Designing a minibinder against a Haliea ChsH2 zinc ribbon protein

The target is the ChsH2 rubredoxin-like zinc ribbon domain-containing protein from Haliea.

Target sequence: MMNTPQLDHPLTGPFWEAAARQELQVTWCGRCNHAVWYPRANCPDCGDPLHWRALSGEGLLASWCEVAAGLNPNFPTAYTCALVSPVEAPHIRIVMQLANSPAKKALRCDMPGRVRFIPLQQAAGEPYLAPAFEPYHDADTACDKQLAPG

Starting binder sequence: MKLEYGIDPNGKKYAIYTDLDGKKITVYVSKKNEKNEEADILKFAIQLVAQIPYLYKILGDDPDLDKMDAEELEEALIKVEKYFAQ

Here is the predicted structure of the unmutated complex.
């Protein structure tokens, strides 16, 4: 059975509509003044309806994962993807592909980068744009420099 | 299902989750917001395997992973794996 991506779900559809415009959006609670991820209709803390808010696309590589081939049949070979912490909402994690990354040994947690948008295939229909995290390629390791502020 | 921890040759902490078929997920973790390392690994595994376009289809309209305990997260991960094994 084909696993078709669900791009028109009422709760996540706006995320994909924004991605088609190359814009990263998340749901946000105005009363609590923080992002709510994953998308839902109402804030889990106060109950107010959530609204969609555009983010800059700047973020940190909170985690990355090497996933064995075949766990998701839409990815028949082993793949690497990222959990990204946006700078505007550091407590959330958004899953996306890892794009234009340095070699695996250069990857590190909390590596800064930006979200860009890449076409992903689907079994039927046209490709869809999806967020992908592009770490900034800095030759110096962040650990050595981050230990000495300035 | 089996969760193993290690440090790679570059000093990076990781967790390896092995499913019932022996397939592996290697997750590199941040130090941020890690009060329960096992729960954080499970949350990352669920999200990284399911990805956004499938998560709601598998887990329903309220996939509030942050409110799940480790047992609930293991059950959710099993649902994700079963969904893709069909």
């Amino acid at each position: 059975m084909m696993n078709t991506p669900q791009l028109d779900h009422p709760l996540t559809g706006p995320f994909w509509e924004a991605a088609a415009r190359q814009e990263l959006q998340v749901t946000w609670c105005g009363r609590c003044n923080h992002a709510v991820w994953y998308p839902r209709a109402n804030c889990p803390d106060c109950g107010d309806p959530l609204h969609w808010r555009a983010l800059s696309g700047e973020g940190l590589l909170a985690s990355w994962c090497e996933v064995a081939a075949g766990l998701n049949p839409n990815f028949p070979t082993a793949y690497t993807c990222a959990l990204v912490s946006p700078v505007e909402a550091p407590h959330i994690r958004i899953v996306m592909q890892l794009a234009n990354s340095p070699a695996k040994k250069a990857l590190r947690c909390d590596m800064p980068g930006r979200v860009r948008f890449i076409p992903l295939q689907q079994a039927a229909g046209e490709p869809y744009l999806a967020p992908a995290f592009e770490p900034y390629h800095d030759a110096d390791t962040a650990c050595d420099k981050q230990l000495a502020p300035g | 299902m089996k969760l193993e921890y290690g440090i790679d040759p570059n000093g990076k902490k990781y967790a390896i989750y092995t499913d019932l078929d022996g397939k592996k997920i290697t997750v590199y973790v941040s130090k941020k917001n890690e009060k329960n390392e096992e729960a954080d690994i499970l949350k990352f595994a669920i999200q990284l395997v399911a990805q956004i376009p499938y998560l709601y289809k598998i887990l329903g309209d309220d996939p509030d992973l942050d409110k799940m305990d480790a047992e609930e997260l293991e059950e959710a991960l099993i649902k994700v794996e079963k969904y893709f094994a069909q």

All structures and binding effects described here, however plausible, are computed rather than measured.

The first variant, P53L, replaces a proline in the binder's second helix that rests against target P5 and W16 and shares a backbone hydrogen bond with target Q6. It scores far below the starting design, which remains the baseline. The binder can no longer be placed reliably, perhaps because leucine is too bulky for the site.

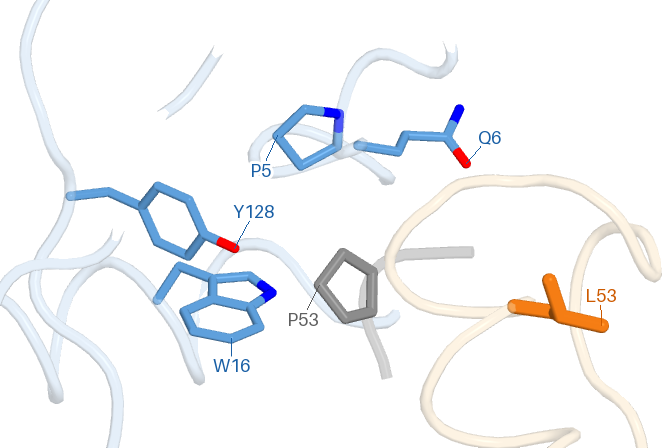
P53L laid onto the baseline pose near target P5, Q6 and W16, with the old side chain gray, the new one orange and target residues blue. Only one of the repeated predictions is pictured each time, with dashes for its possible hydrogen bonds; some don't hold up in repeat predictions, and the text doesn't count them.

V29Y changes a binder loop residue that only grazes target S63 and C109. Predicted affinity rises, and this variant becomes the baseline. Tyrosine touches the same residues just as lightly, so local contacts do not explain the gain, although elsewhere binder K57 now meets target Q6.

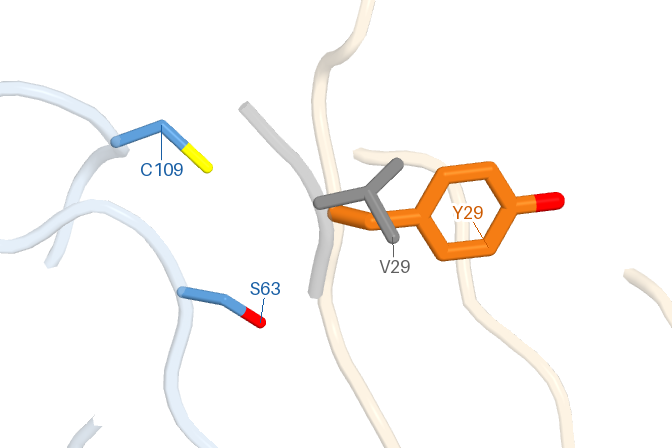
V29Y beside target S63 and C109.

Y54D/D61E replaces a second-helix tyrosine that lies along target N3, T4, P5 and N74, and a loop aspartate that hydrogen-bonds to target H9 and touches L11. Predicted binding is about the same, and the baseline stays. Those contacts vanish, while binder D54 gains a backbone hydrogen bond to target Y38. Both original side chains appear more replaceable than their contacts suggest.

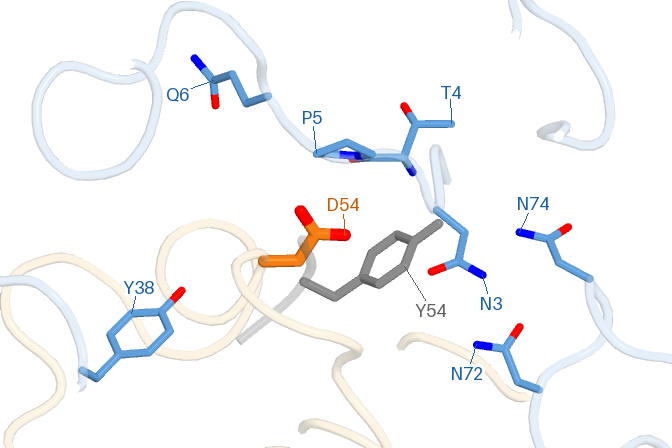
Y54D with target N3, T4, P5, Y38 and N74.

K12Y/Q86D alters a second-strand lysine that brushes target L107 and a terminal glutamine with no lasting target contact. The variant is predicted to bind more weakly and is dropped. Binder Y12 leans on target W64, D86 stays unengaged, and binder I52 and K57 lose contacts with target V95 and T4, respectively. Either substitution could be responsible.

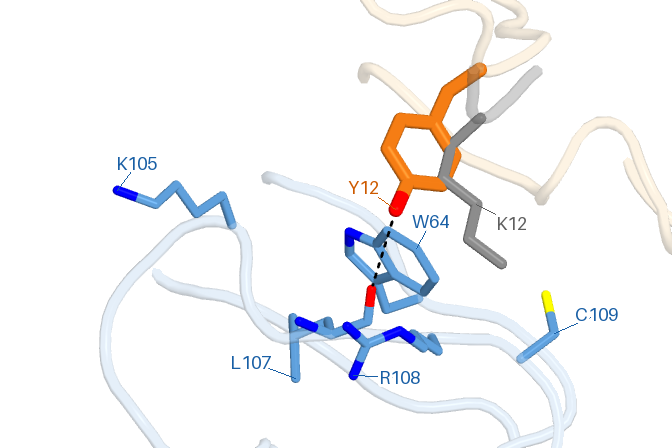
K12Y near target W64, L107 and R108.

P53N returns to the binder proline beside target P5, Q6 and W16. It scores about level with the baseline and is not kept. Asparagine touches target P5 and T12 but lacks the backbone bond to Q6. Neither that bond nor the proline ring seems essential, so leucine's problem is more likely its size or shape.

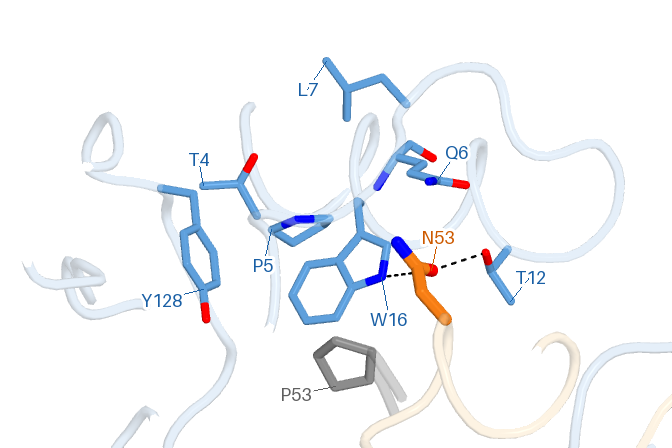
P53N among target P5, Q6, T12 and W16.

I25V/Y29W shortens a third-strand isoleucine lying against target C65, V67 and L71, and enlarges the loop tyrosine near target S63 and C109. Predicted affinity is essentially unchanged, so the baseline holds. Valine keeps target C65 and V67 but loses L71, while tryptophan merely skims the surface. Valine probably suffices because it is also hydrophobic and suited to a strand.

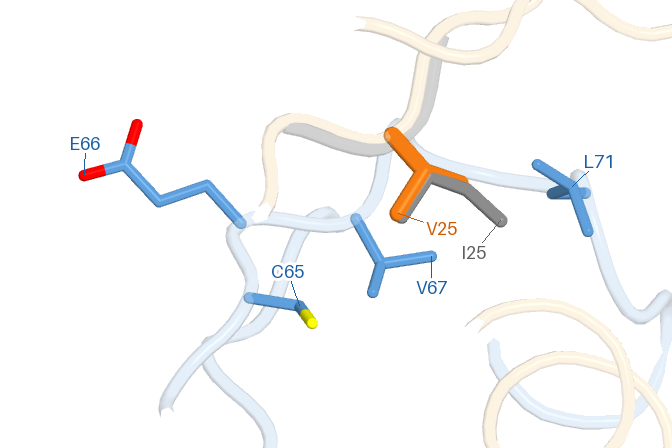
I25V against target C65, V67 and L71.

K23S/D61Y replaces a third-strand lysine that contacts target G70 and L71, along with the aspartate beside target H9 and L11. The pair is predicted to destabilize the complex and is set aside. Serine retains only target L71, tyrosine finds no steady partner, and binder Y28 and Q47 lose hydrogen bonds to the target. Those bonds also disappear in Y54D/D61E, so the contacts do not readily explain the decline.

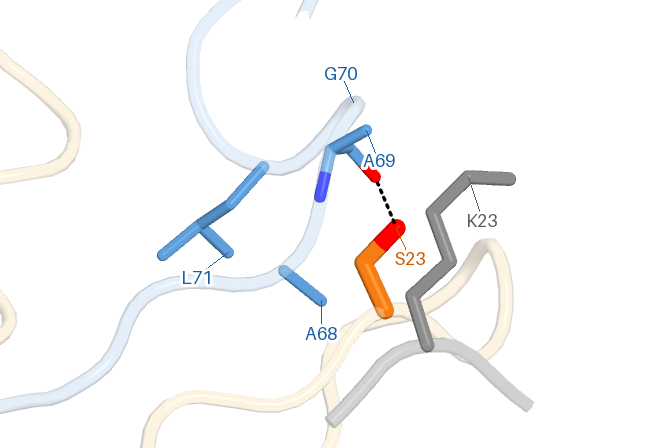
K23S beside target G70 and L71.

K23M/K31G changes the same lysine by target G70 and L71, plus a loop lysine with no steady target contact. Predicted binding hardly moves, and neither substitution is kept. Methionine also holds only target L71, and glycine makes no stable contact. The positive charge at binder position 23 therefore seems dispensable.

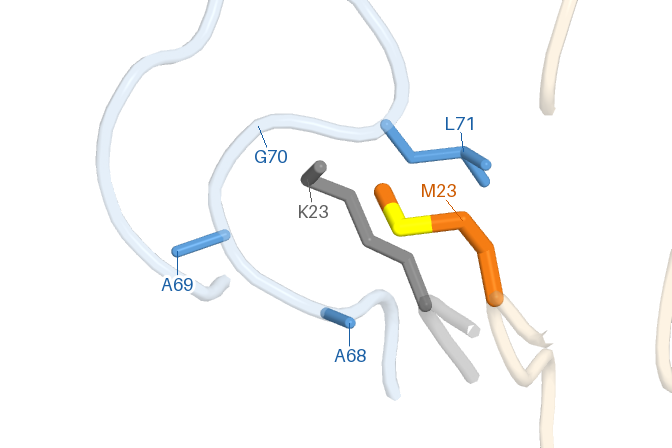
K23M alongside target A68 through L71.

Q51L/P53I replaces a loop glutamine that touches target F75 and hydrogen-bonds to Y79, together with the proline against target P5 and W16. Predicted affinity falls, leaving the baseline in place. Binder L51 meets target V95 instead, I53 has no steady partner, and binder Y54 and Y56 lose some of their packing. A bulky hydrophobic residue at position 53 may again disturb the second helix, though Q51L could contribute.

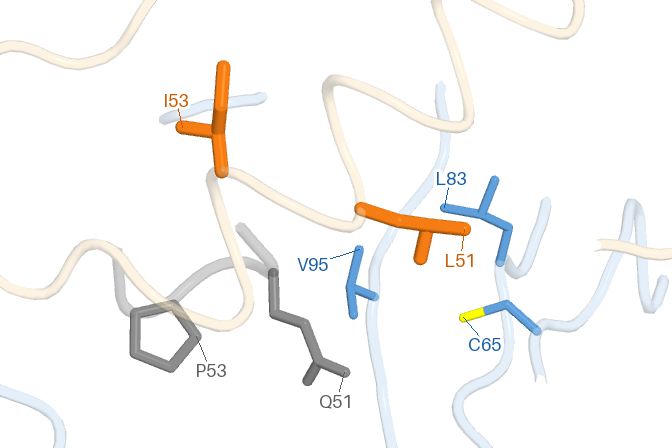
Q51L/P53I near target C65, L83 and V95, with the old binder laid onto the new pose.

K12L/T26K alters the lysine that brushes target L107 and a third-strand threonine whose backbone pairs with target E66. The variant scores on a par with the baseline and is not adopted. Leucine reaches target W64, and the bond to E66 survives. Strand pairing uses main-chain atoms, which probably explains why binder position 26 accepts a different side chain.

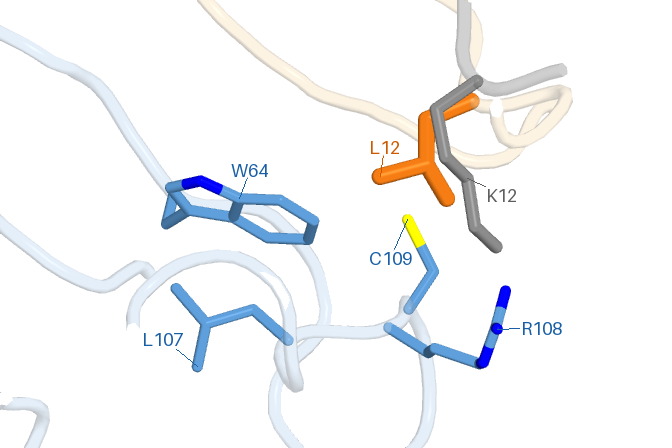
K12L near target W64 and L107.

P53L is tried again, removing the proline that sits against target P5 and W16. Predicted binding is far weaker, and the variant is discarded. Once more no reliable arrangement of the complex emerges, so crowding remains only an inference.

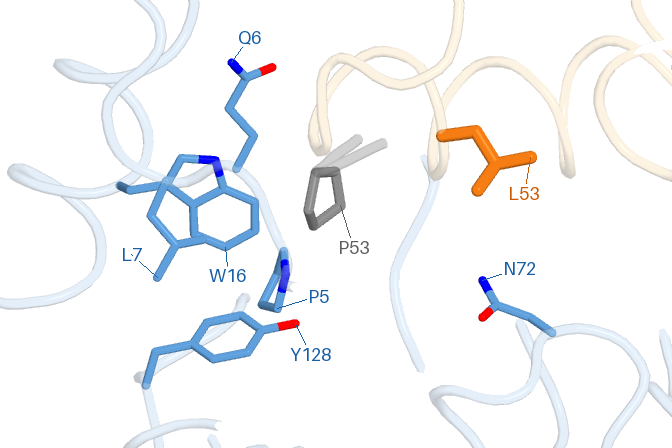
P53L overlaid on the baseline pose, with target P5, Q6, W16 and Y128.

I25K puts a charge on the third strand where isoleucine covers target C65, V67 and L71. It scores below the baseline and is dropped. Lysine keeps only target L71, while binder K23 loses its packing and binder K24 its backbone bond to target A68. Given that valine is tolerated, this patch probably needs a nonpolar partner to hold the end of the strand down.

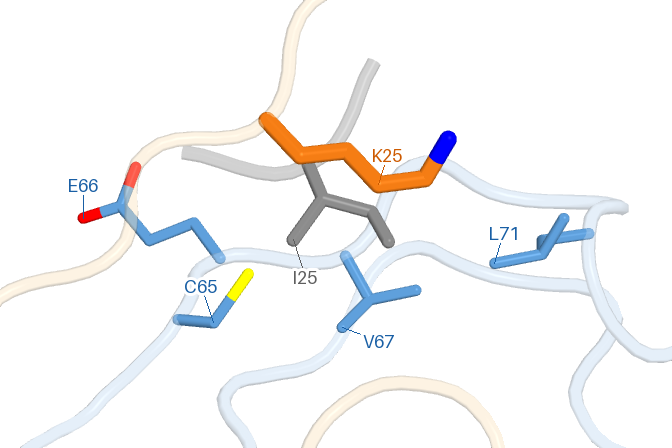
I25K facing target C65, V67 and L71.

L48A trims a leucine in the binder's first helix that contacts target C65 and C81. Predicted affinity rises sharply, making this the new baseline. Alanine still touches target C81 and adds a backbone hydrogen bond to Y79, while binder F44, a helical turn away, gains contacts with target W64, C65 and C81. Leucine may have acted as a wedge, and removing it seems to let the phenylalanine settle onto the target's sheet.

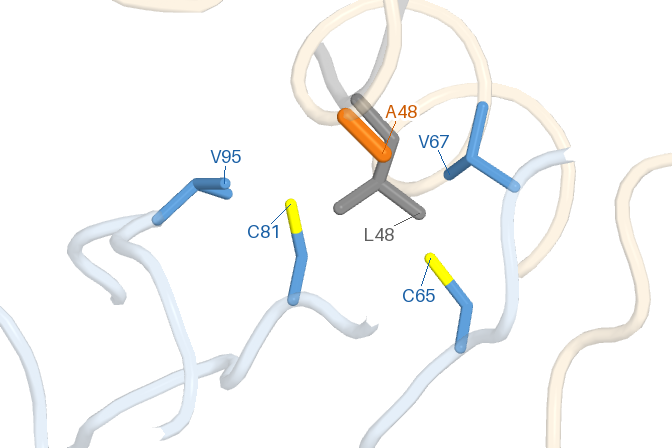
L48A with target C65, V67, C81 and V95.

F44L/Q51A shrinks that phenylalanine, now spanning target S63 to C65, C81 to L83 and V95, and the glutamine against target F75. This variant is predicted to bind more weakly and is not kept. Leucine reaches only target W64, C65 and L83, and alanine just grazes V95. Reduced coverage of the sheet is a likely cause, but the two substitutions cannot be separated.

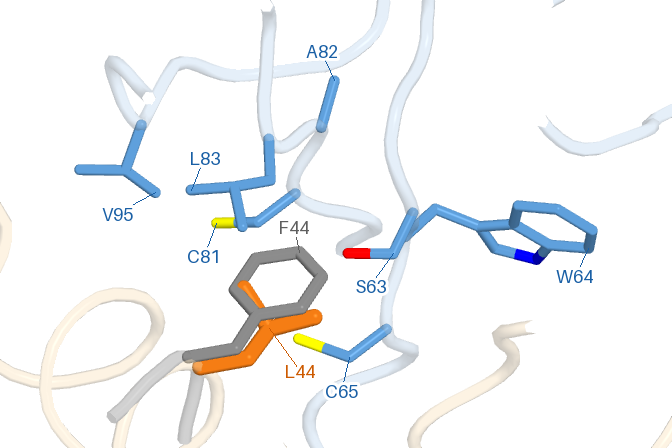
F44L over target W64, C65, C81, L83 and V95.

K12D reverses the charge of a lysine that, in the current baseline, lies against target W64 and hydrogen-bonds to the backbone of target K104, K105 and L107. Predicted affinity stays about the same, and the baseline stands. Aspartate manages only a light touch on target L107, suggesting that the lysine's bonds add little, perhaps because water can replace them.

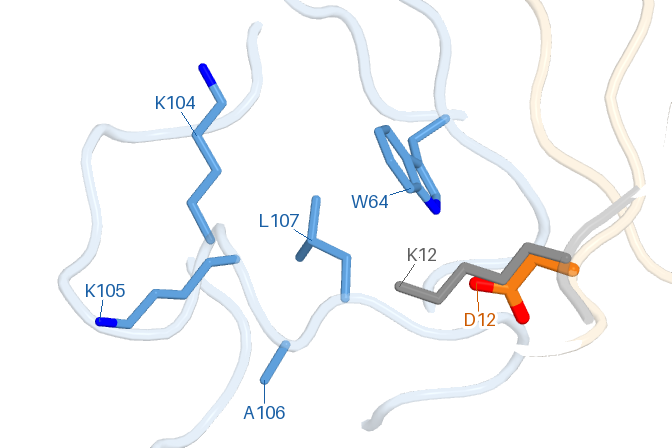
K12D near target W64, K104, K105 and L107.

K12R/E34F replaces that same lysine by target W64, and a loop glutamate with no steady target contact. The pair is predicted to stabilize the complex and is carried forward. Arginine lies against target W64, K105 and the like-charged R108, and bonds to the backbone of K104 and L107. Phenylalanine covers target S63 and L83, while neighboring binder N33 gains hydrogen bonds to target A62, R93 and D110. The ring may anchor this loop on nonpolar surface, but neither substitution is tested alone.

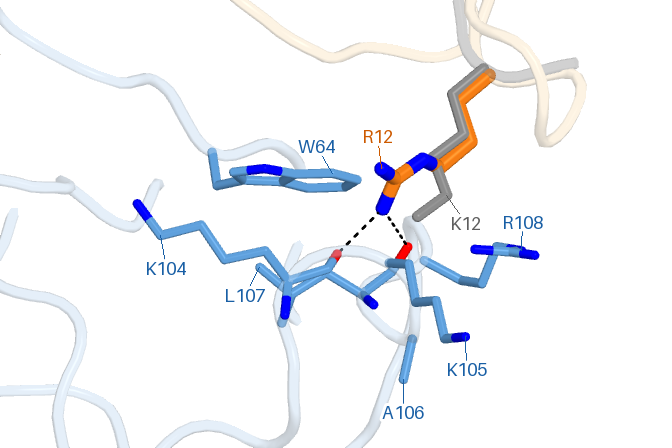
K12R among target W64, K104, K105, L107 and R108.

V49Y enlarges a first-helix valine that touches target L71 and makes a backbone hydrogen bond to N72. Predicted binding is little changed, and valine stays. Tyrosine preserves both interactions and also rests against target N72, while binder Y54 loses its hydrogen bond to target N74. The gains and losses may cancel.

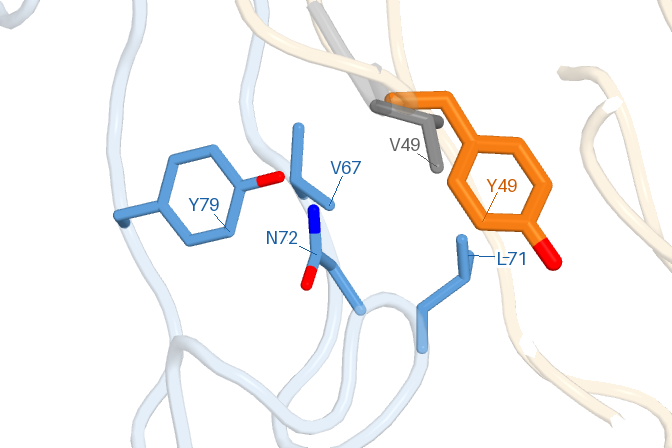
V49Y beside target V67, L71, N72 and Y79.

The best design overall carries K12R/V29Y/E34F/L48A. It is predicted to bind far more tightly than the start, and its interface is modelled with confidence.

Final binder sequence: MKLEYGIDPNGRKYAIYTDLDGKKITVYYSKKNFKNEEADILKFAIQAVAQIPYLYKILGDDPDLDKMDAEELEEALIKVEKYFAQ

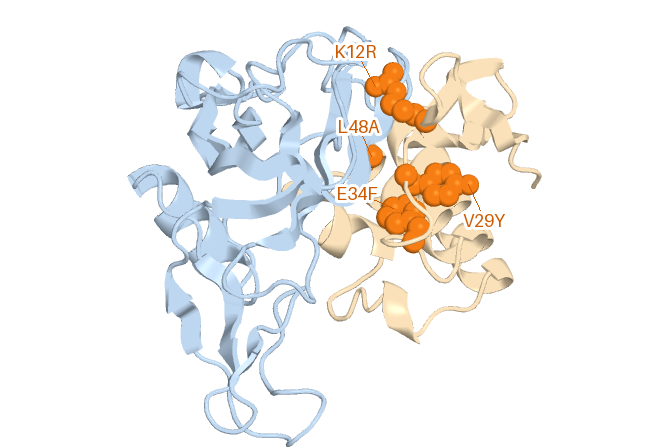
The whole final complex, with the target pale blue, the binder pale orange and side chains that differ from the start as orange spheres.

The predictions favor a binder whose third strand pairs through the backbone of K24, T26 and Y28 with target A68, E66 and W64, with isoleucine or valine rather than lysine at position 25. Over the target's sheet around C65, C81 and L83, they favor a small residue at binder position 48, apparently making room for a broad aromatic ring at 44. In the models, the second helix sets binder I52 against target F15, W16 and W37, and binder Y56 against target H9, L11 and Y38, though neither is varied. Between them, position 53 accepts proline or asparagine, while leucine and probably isoleucine are best avoided.

Around this core, the predictions favor tyrosine at binder position 29 and the combination of arginine at 12 with phenylalanine at 34. Binder positions 12, 23, 26, 49, 54 and 61 each tolerate some change, although the pairs K12Y/Q86D and K23S/D61Y weaken predicted binding. Across the series, how well a side chain fits appears to matter more than how much of the target it touches.